Changes to an antibody Fv directed at a cupin domain-containing protein

The target is a cupin domain-containing protein: MENKLCCLNLNDMACIPMLPGAKARFIHSKNMSLVYWDFEAGAGMTEHTHPHEQILNLLEGSFEMNVGGHTLRLEAGAVLVIPPHVPHSGKALTACRALDVFYPVREDFQNLQAEYELQVKGRG

The starting Fv, numbered sequentially along each chain: VH: EVQLQQSGPELEKPGASVKISCMASGYTSKYYSINWVKQSNGKSLEWIGNIHLEYGEKRYNQKFKDKATLTVDKSSSTAYMQLKSLTSEDSAVYYCARSNGVYGIGGPLDYWGQGTSVTVSS VL: DIVMTQSPATLSVTPGDRVSLSCRASQSVVMFLHWYQQKSHESPRLLIKYARASGIPSRFSGSGSGSDFTLSINSVEPEDVGVYYCQNSVQFPLTFGSGTKLEIK

In silico complex, binder last:
């Protein structure tokens, strides 16, 4: 896909189920990835690292983060910058909406998204 | 063509250590991890852990955290698993297998090595 | 850990039969469920990824989501003899079922 103007509406995008109680909408530019999360209370990810810089924006709810050995309780409006390779995990304390911004692009998410789309289109 | 070539069979005494290698060739990328799987009695499959080929991020099954040590040599695209303090319970076939999952969530094991038989005599 | 329960343990069939192998997870794995085939004296081979088939060969198909999954073989061939494993990848540790052994009668 070339670099073109692209205008999307989240309301028209399907969510991809990623984890029990967590689903995501993915937007990829040439250089960056955005992930819009919907979390049920108790949903989250176990500790992991990645080479991508991440900026977590908590839009709604309360979310507990463990980042580089620190435990942080985030409320709506919180913005957290996670440098590359820093171990982190998280758990929604309530139902949450969040936006993750990544640089560079999350090619692992692109691959999963492509695989999911093939499966749901019923080509079999 | 992706291939995973494992080191040959091992026969060891109780209490010894063994180090198994898994050399990846073909297309590797910054998303791939090498997973290690134990197969006992030709039946049960147990995931031991994985290690990212590019970045060396590793993760262990809690059951094996005191048994196995995973390392990688990025320049040769070779992953290693060391098993220590061997007992007869460690006798099994050990596989390496590649995954291309998302960070934090696993993925399918799309290519497998040929397996390395480890026999611990007593 | 997510426990993967497969049934039946052994399935004896005649070539040409349509068969189904069951895999149940102790909690939701969403779509992160994969199937492997292991023939005698060989490594496992990925057969179906993300629950639903495009299996190779096409006689293999997968269905299900959440916690209940099925591997179907439309018309069993003698070369399909082996053990079939399901595997969770939604969370670590990755876990496998105990396998279903497919035999030809």

All structures and binding effects here are predicted by computation, not observed in experiments.

Candidate 1 is heavy p.Tyr55Phe + light p.Arg52Thr. Tyr55, in CDR-H2, rests on target Pro51 and His85, while Arg52, in CDR-L2, grazes target Gln119. The pair is predicted to be neutral, and the starting design stays. Phe55 keeps the same partners, and Thr52 brushes target Gln119 and Arg123. The tyrosine hydroxyl appears dispensable.

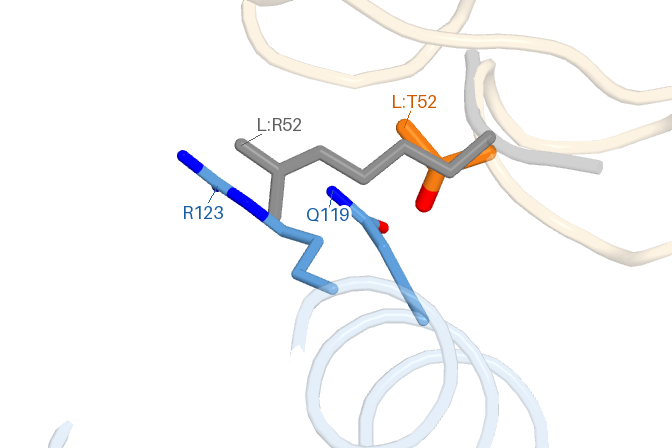
Light p.Arg52Thr by target Gln119 and Arg123, with the old side chain gray, the new one orange and the target blue. In every panel, a dashed line is a polar contact in that particular model; the text follows the consensus of the predictions, so the two can differ.

Candidate 2 is heavy p.His52Tyr, at a CDR-H2 position with no stable target contact. Predicted affinity rises, making this the best design so far. Tyr52 has no stable contact either, so the interface offers no direct explanation. The larger ring may help support the loop.

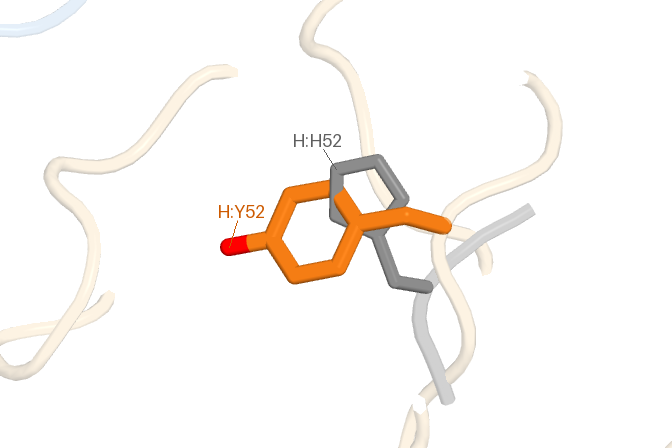
Heavy p.His52Tyr, with no target residue near enough to draw.

Candidate 3 is heavy p.Asn100Leu + heavy p.Tyr103Thr, both in CDR-H3. Asn100 has no lasting target contact. Tyr103 lies against target His50, Pro51, His52, Arg106 and Asp108, and its backbone hydrogen-bonds to Asp108. The calculation disfavors the pair, which is dropped. Leu100 just reaches target Asn111. Thr103 keeps the backbone bond, adds a side-chain bond to Asp108 and touches target His48, but gives up the ring's broad packing. Either change could be responsible.

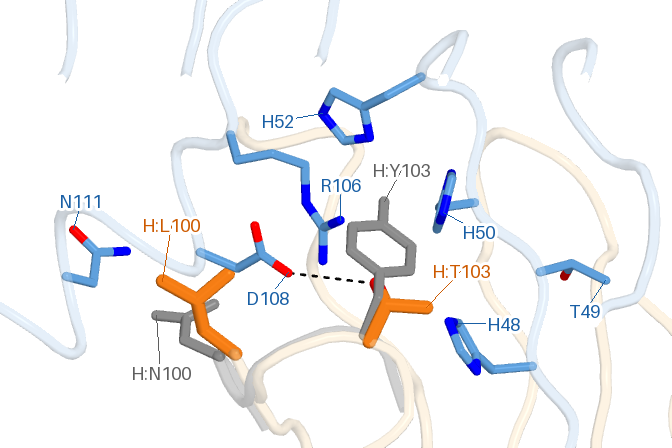
Heavy p.Asn100Leu + heavy p.Tyr103Thr among target His48, His50, His52, Arg106, Asp108 and Asn111.

Candidate 4 is heavy p.Gly104Val. This CDR-H3 glycine skims target Met45, Thr46 and His48. The change is predicted to weaken binding and is not kept. Val104 packs against Met45 and His48, while heavy Tyr103 loses target Arg106. A branched side chain may crowd the loop or restrict a backbone shape that glycine allows.

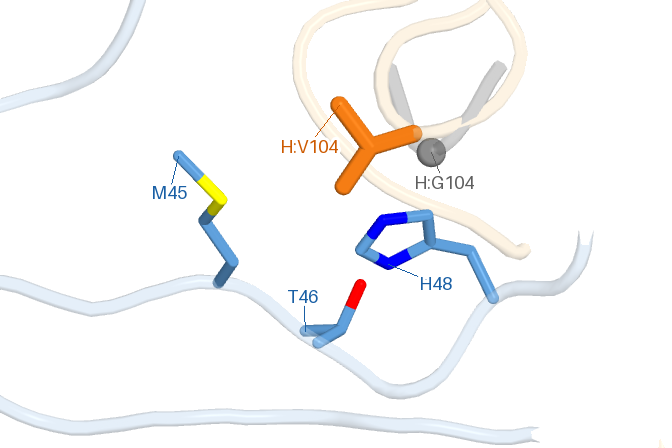
Heavy p.Gly104Val beside target Met45, Thr46 and His48.

Candidate 5 is heavy p.Tyr55Ile + light p.Ser28Trp. Tyr55 sits on target Pro51, and Ser28, in CDR-L1, on target Pro20. Predicted affinity falls, so both changes are discarded. Ile55 leaves Pro51 and only grazes target His85, and Trp28 hardly meets Pro20. Heavy Glu57 also loses a hydrogen bond to His85. Since phenylalanine is tolerated at position 55, a flat ring may suit the proline, though the tryptophan could also be costly.

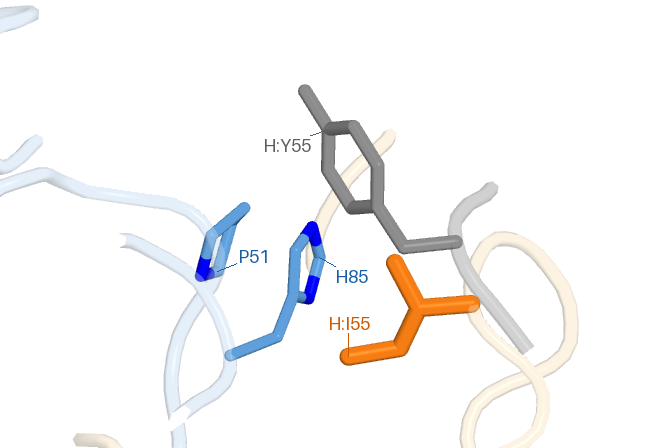
Heavy p.Tyr55Ile near target Pro51 and His85.

Candidate 6 is heavy p.Tyr103Thr + light p.Met31Trp. Tyr103 covers target His50 to His52, Arg106 and Asp108, and Met31, in CDR-L1, touches target Tyr116. The pair is predicted to strengthen binding and becomes the best design so far. Thr103 packs on His50 and bonds to Asp108 through backbone and side chain. Trp31 spreads across target Pro17 and the helical residues Leu112, Glu115, Tyr116 and Gln119, and hydrogen-bonds to the Pro17 backbone. An indole offers both a broad face and an NH donor, making it the likelier source of the gain, although it is not tested alone.

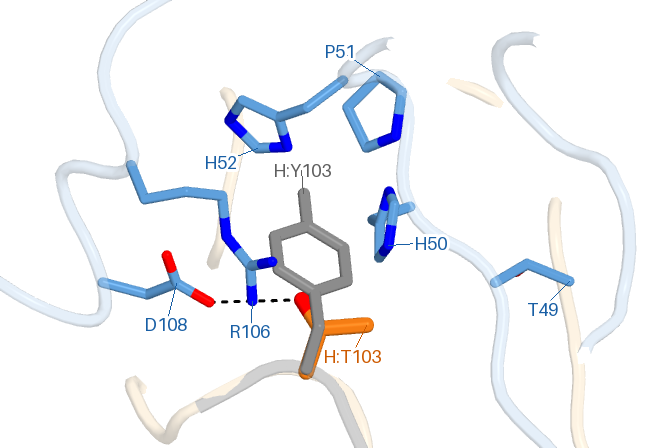
Heavy p.Tyr103Thr among target Thr49, His50, Pro51, His52, Arg106 and Asp108.

Candidate 7 is heavy p.Lys30Tyr + heavy p.Val102Tyr. Lys30, in CDR-H1, makes no stable contact, while Val102, in CDR-H3, nestles against target Asp108, Phe109 and Leu112. Predicted affinity holds roughly level, and neither change is adopted. Tyr30 packs on target Pro51 and His52 and hydrogen-bonds to His52 and the target Val105 backbone. Tyr102 turns to target His50 and Pro51, with a backbone bond to Asp108. However, heavy Tyr31 loses His52 and heavy Thr103 loses its backbone bond, so new contacts may simply replace old ones.

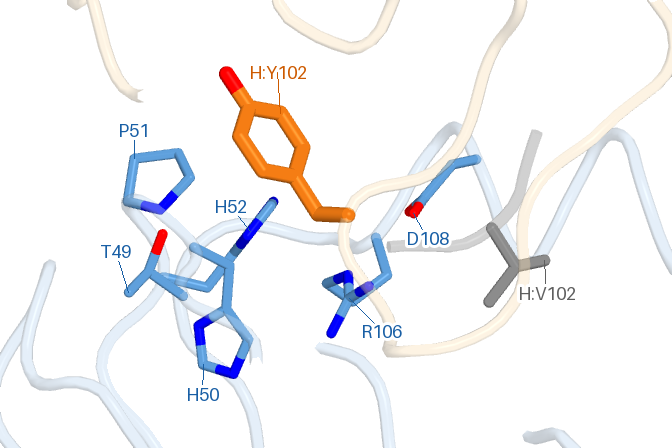
Heavy p.Val102Tyr near target His50, Pro51 and Asp108, with the old binder overlaid on the new pose.

Candidate 8 is heavy p.Val102Ser + light p.Ala53Thr. Val102 meets target Asp108, Phe109 and Leu112, and Ala53, in CDR-L2, has no regular partner. The calculation is indifferent, so the best design so far stands. Ser102 keeps Asp108 and Phe109, and Thr53 finds no partner. Heavy Thr103 trades its Asp108 bonds for one to the target Thr49 backbone. Valine's packing on Leu112 seems to matter little.

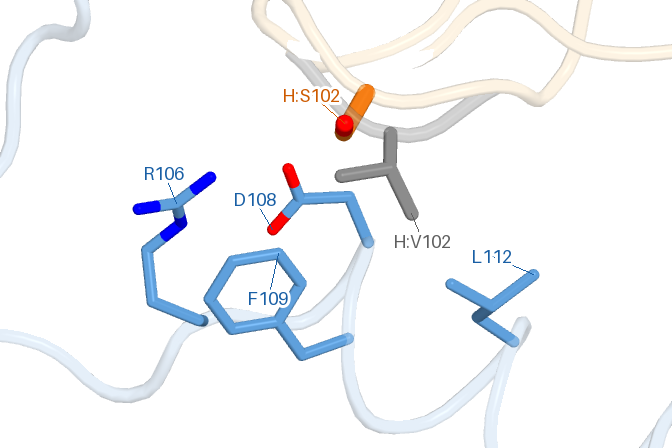
Heavy p.Val102Ser beside target Arg106, Asp108, Phe109 and Leu112.

Candidate 9 is heavy p.Val102Met + light p.Val90Tyr. Val102 again starts against target Asp108, Phe109 and Leu112, while Val90, in CDR-L3, touches target Leu19. The pair is predicted to be strongly deleterious and is rejected. Met102 adds target Met18, and Tyr90 packs on Leu19 and target Pro20 and bonds to the Leu19 backbone. Light Ser28 loses Pro20, and heavy Thr103 loses its Asp108 bonds, a loss tolerated in candidate 8. Two larger side chains may overcrowd the area around Met18 and Leu19, but their effects cannot be separated.

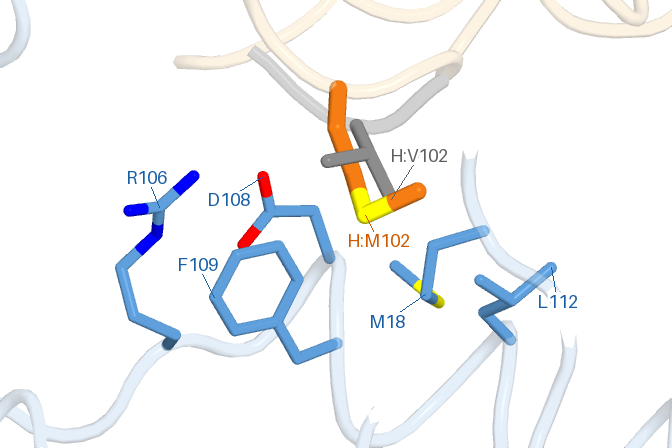
Heavy p.Val102Met among target Met18, Asp108, Phe109 and Leu112.

Candidate 10 is light p.Arg52Ser. Arg52 now leans on target Gln119. The change is predicted to leave binding much as it is, and arginine stays. Ser52 makes only glancing contact with Gln119 and target Arg123. As in candidate 1, the long cationic side chain appears to contribute little.

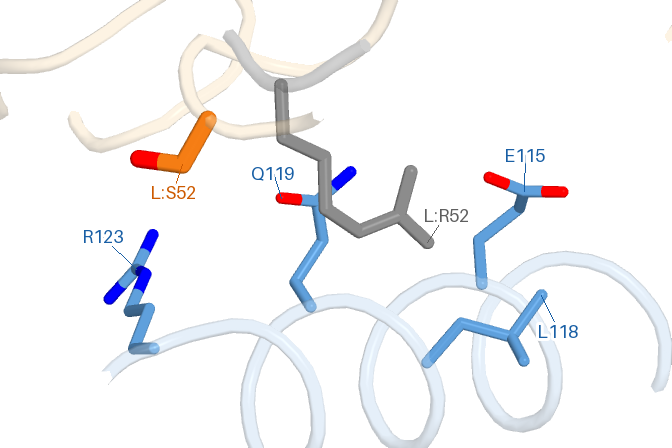
Light p.Arg52Ser near target Gln119 and Arg123.

Candidate 11 is heavy p.Glu57Leu + light p.Arg52Asp. Glu57, in CDR-H2, hydrogen-bonds to target Thr49 and His85, and Arg52 touches target Gln119. Predicted affinity falls, and the pair is set aside. Asp52 gains a salt bridge with target Arg123 and a backbone bond to Gln119. Leu57 only packs on Thr49, and heavy Thr103 loses its side-chain bond to target Asp108. Given the tolerance at light position 52, losing the glutamate's hydrogen bonds is the more plausible cost.

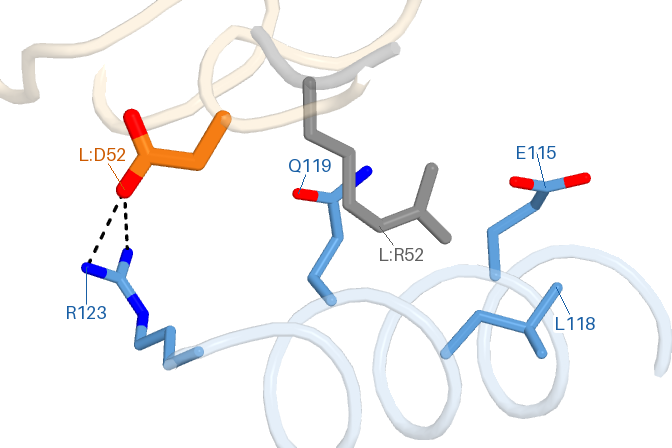
Light p.Arg52Asp near target Glu115, Gln119 and Arg123.

Candidate 12 is light p.Ser28Arg + light p.Tyr50Trp. Ser28 touches target Pro20, and Tyr50, in CDR-L2, lies along target Leu112 and Glu115. This combination is disfavored by the calculation and goes no further. Arg28 keeps Pro20. Trp50 retains both partners, packs on target Gln119, and hydrogen-bonds to Glu115 and, through its backbone, to Gln119. These contacts do not explain the decline, though either larger residue might introduce strain.

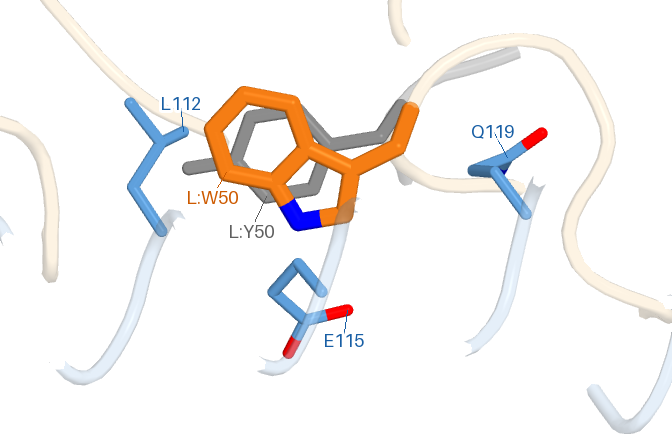
Light p.Tyr50Trp against target Leu112, Glu115 and Gln119.

Candidate 13 is heavy p.Val102Gly + light p.Gly55Val. Val102 packs against target Asp108, Phe109 and Leu112, while light Gly55, in CDR-L2, has no stable contact. The pair is predicted to be beneficial and is carried forward as the best design so far. Gly102 only skims Asp108, and Val55 gains no partner. Heavy Thr103 switches from Asp108 to the target Thr49 backbone, but it also does so in the neutral candidate 8. Glycine may let CDR-H3 settle, or valine may steady CDR-L2; the contacts do not decide between them.

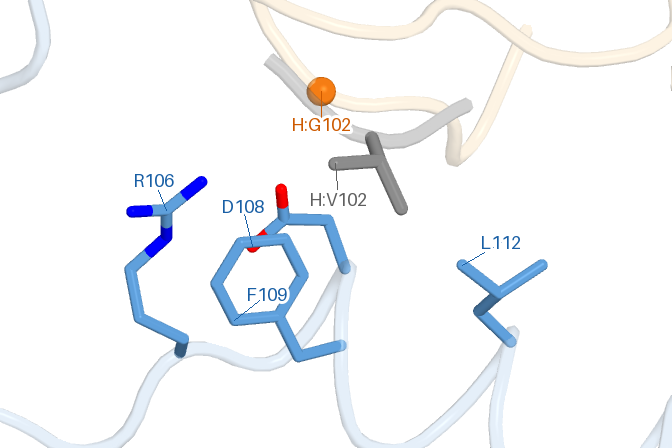
Heavy p.Val102Gly beside target Arg106, Asp108, Phe109 and Leu112.

Candidate 14 is light p.Tyr50Leu. Tyr50 rests on target Leu112 and Glu115, with a backbone bond to target Gln119. Leucine is predicted to weaken binding, so tyrosine remains. Leu50 preserves those contacts, but neighboring light Lys49, a framework residue, loses its salt bridge with Glu115. The tyrosine ring may help hold that charge pair in place.

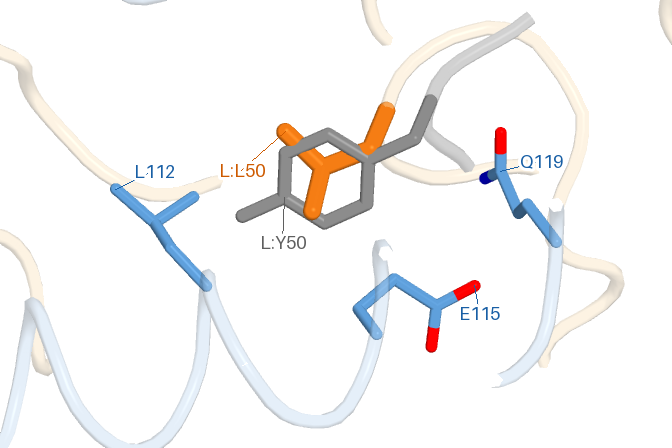
Light p.Tyr50Leu against target Leu112, Glu115 and Gln119.

Candidate 15 is heavy p.Thr103Tyr, restoring the starting residue. Thr103 hydrogen-bonds to the target Thr49 backbone. The reversal is predicted to be neutral and is not adopted. Tyr103 exchanges that bond for packing on target Thr49 to His52 and Asp108, while heavy Tyr31 leaves His52 and Asp108 and bonds to target Glu107. The two arrangements seem equivalent here, which supports light Trp31 as the likely benefit in candidate 6.

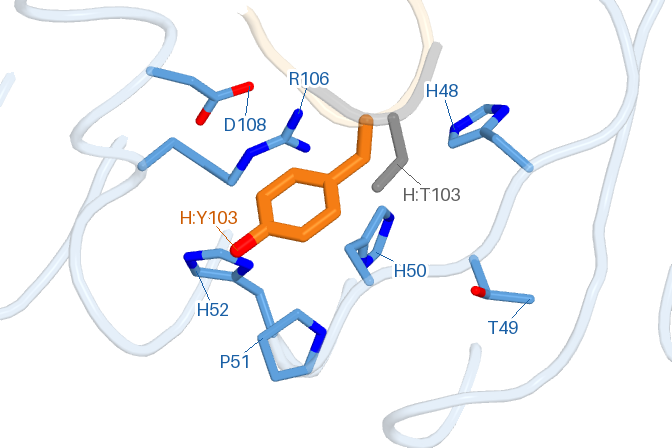
Heavy p.Thr103Tyr among target Thr49, His50, Pro51, His52 and Asp108.

Candidate 16 is heavy p.Tyr55Phe + light p.Val90Leu. Tyr55 sits on target Pro51, and Val90 lightly touches target Met18 and Leu19. Predicted affinity is about the same, and the pair is not kept. Phe55 retains Pro51, and Leu90 packs on Leu19 and target Pro20. A modestly larger aliphatic side chain apparently fits here without adding much.

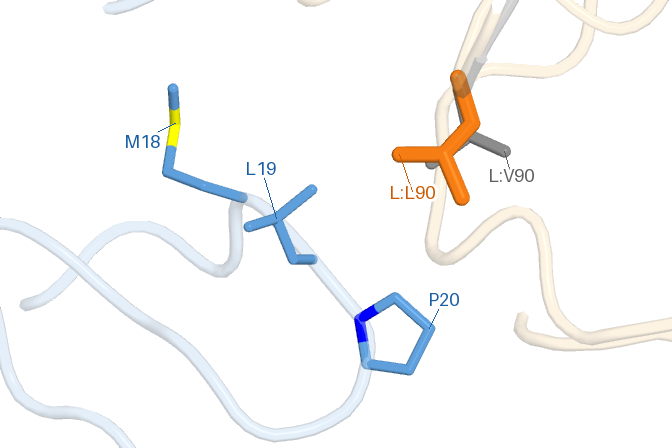
Light p.Val90Leu beside target Met18, Leu19 and Pro20.

The overall best is candidate 13, which carries heavy p.His52Tyr + heavy p.Val102Gly + heavy p.Tyr103Thr + light p.Met31Trp + light p.Gly55Val. It has a confidently modelled interface and is predicted to bind far more strongly than the starting design.

Its sequence is: VH: EVQLQQSGPELEKPGASVKISCMASGYTSKYYSINWVKQSNGKSLEWIGNIYLEYGEKRYNQKFKDKATLTVDKSSSTAYMQLKSLTSEDSAVYYCARSNGGTGIGGPLDYWGQGTSVTVSS VL: DIVMTQSPATLSVTPGDRVSLSCRASQSVVWFLHWYQQKSHESPRLLIKYARASVIPSRFSGSGSGSDFTLSINSVEPEDVGVYYCQNSVQFPLTFGSGTKLEIK

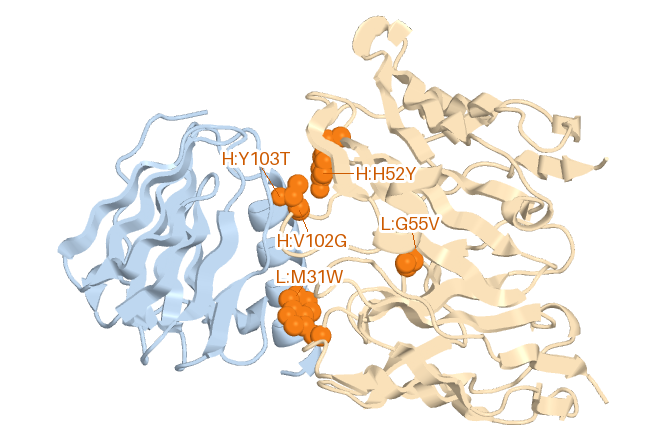
The final complex, with the target pale blue, the binder pale orange and side chains that differ from the start as orange spheres.

Against this target, the predictions favor hydrophobic cover for the stretch from Pro17 to Pro20, supplied by light Val30, light Phe32 and heavy Ile105. They favor aromatic rings on the target helix from Leu112 to Gln119: tryptophan at light 31, which also bonds to the Pro17 backbone, and tyrosine at light 50, beside the light Lys49 salt bridge to Glu115.

On the target loop from Glu47 to Pro51, the preferred design has a ring at heavy 55 and hydrogen-bonding side chains at heavy 57 and 59, with Glu57 also reaching target His85. Heavy Ser29 and Tyr31 engage target Glu107. CDR-H3 does best with glycine at 102 and 104 and accepts threonine or tyrosine at 103. Tyrosine at heavy 52 is favored despite lacking stable target contact, whereas light 52 tolerates small polar residues.

The predictions argue against valine at heavy 104 and leucine at light 50. With less certainty, because these changes come in pairs, they also discourage bulk at light 28, aliphatic residues at heavy 55 or 57, and methionine at heavy 102 together with tyrosine at light 90. Extra contacts alone are a poor guide to predicted affinity at this site.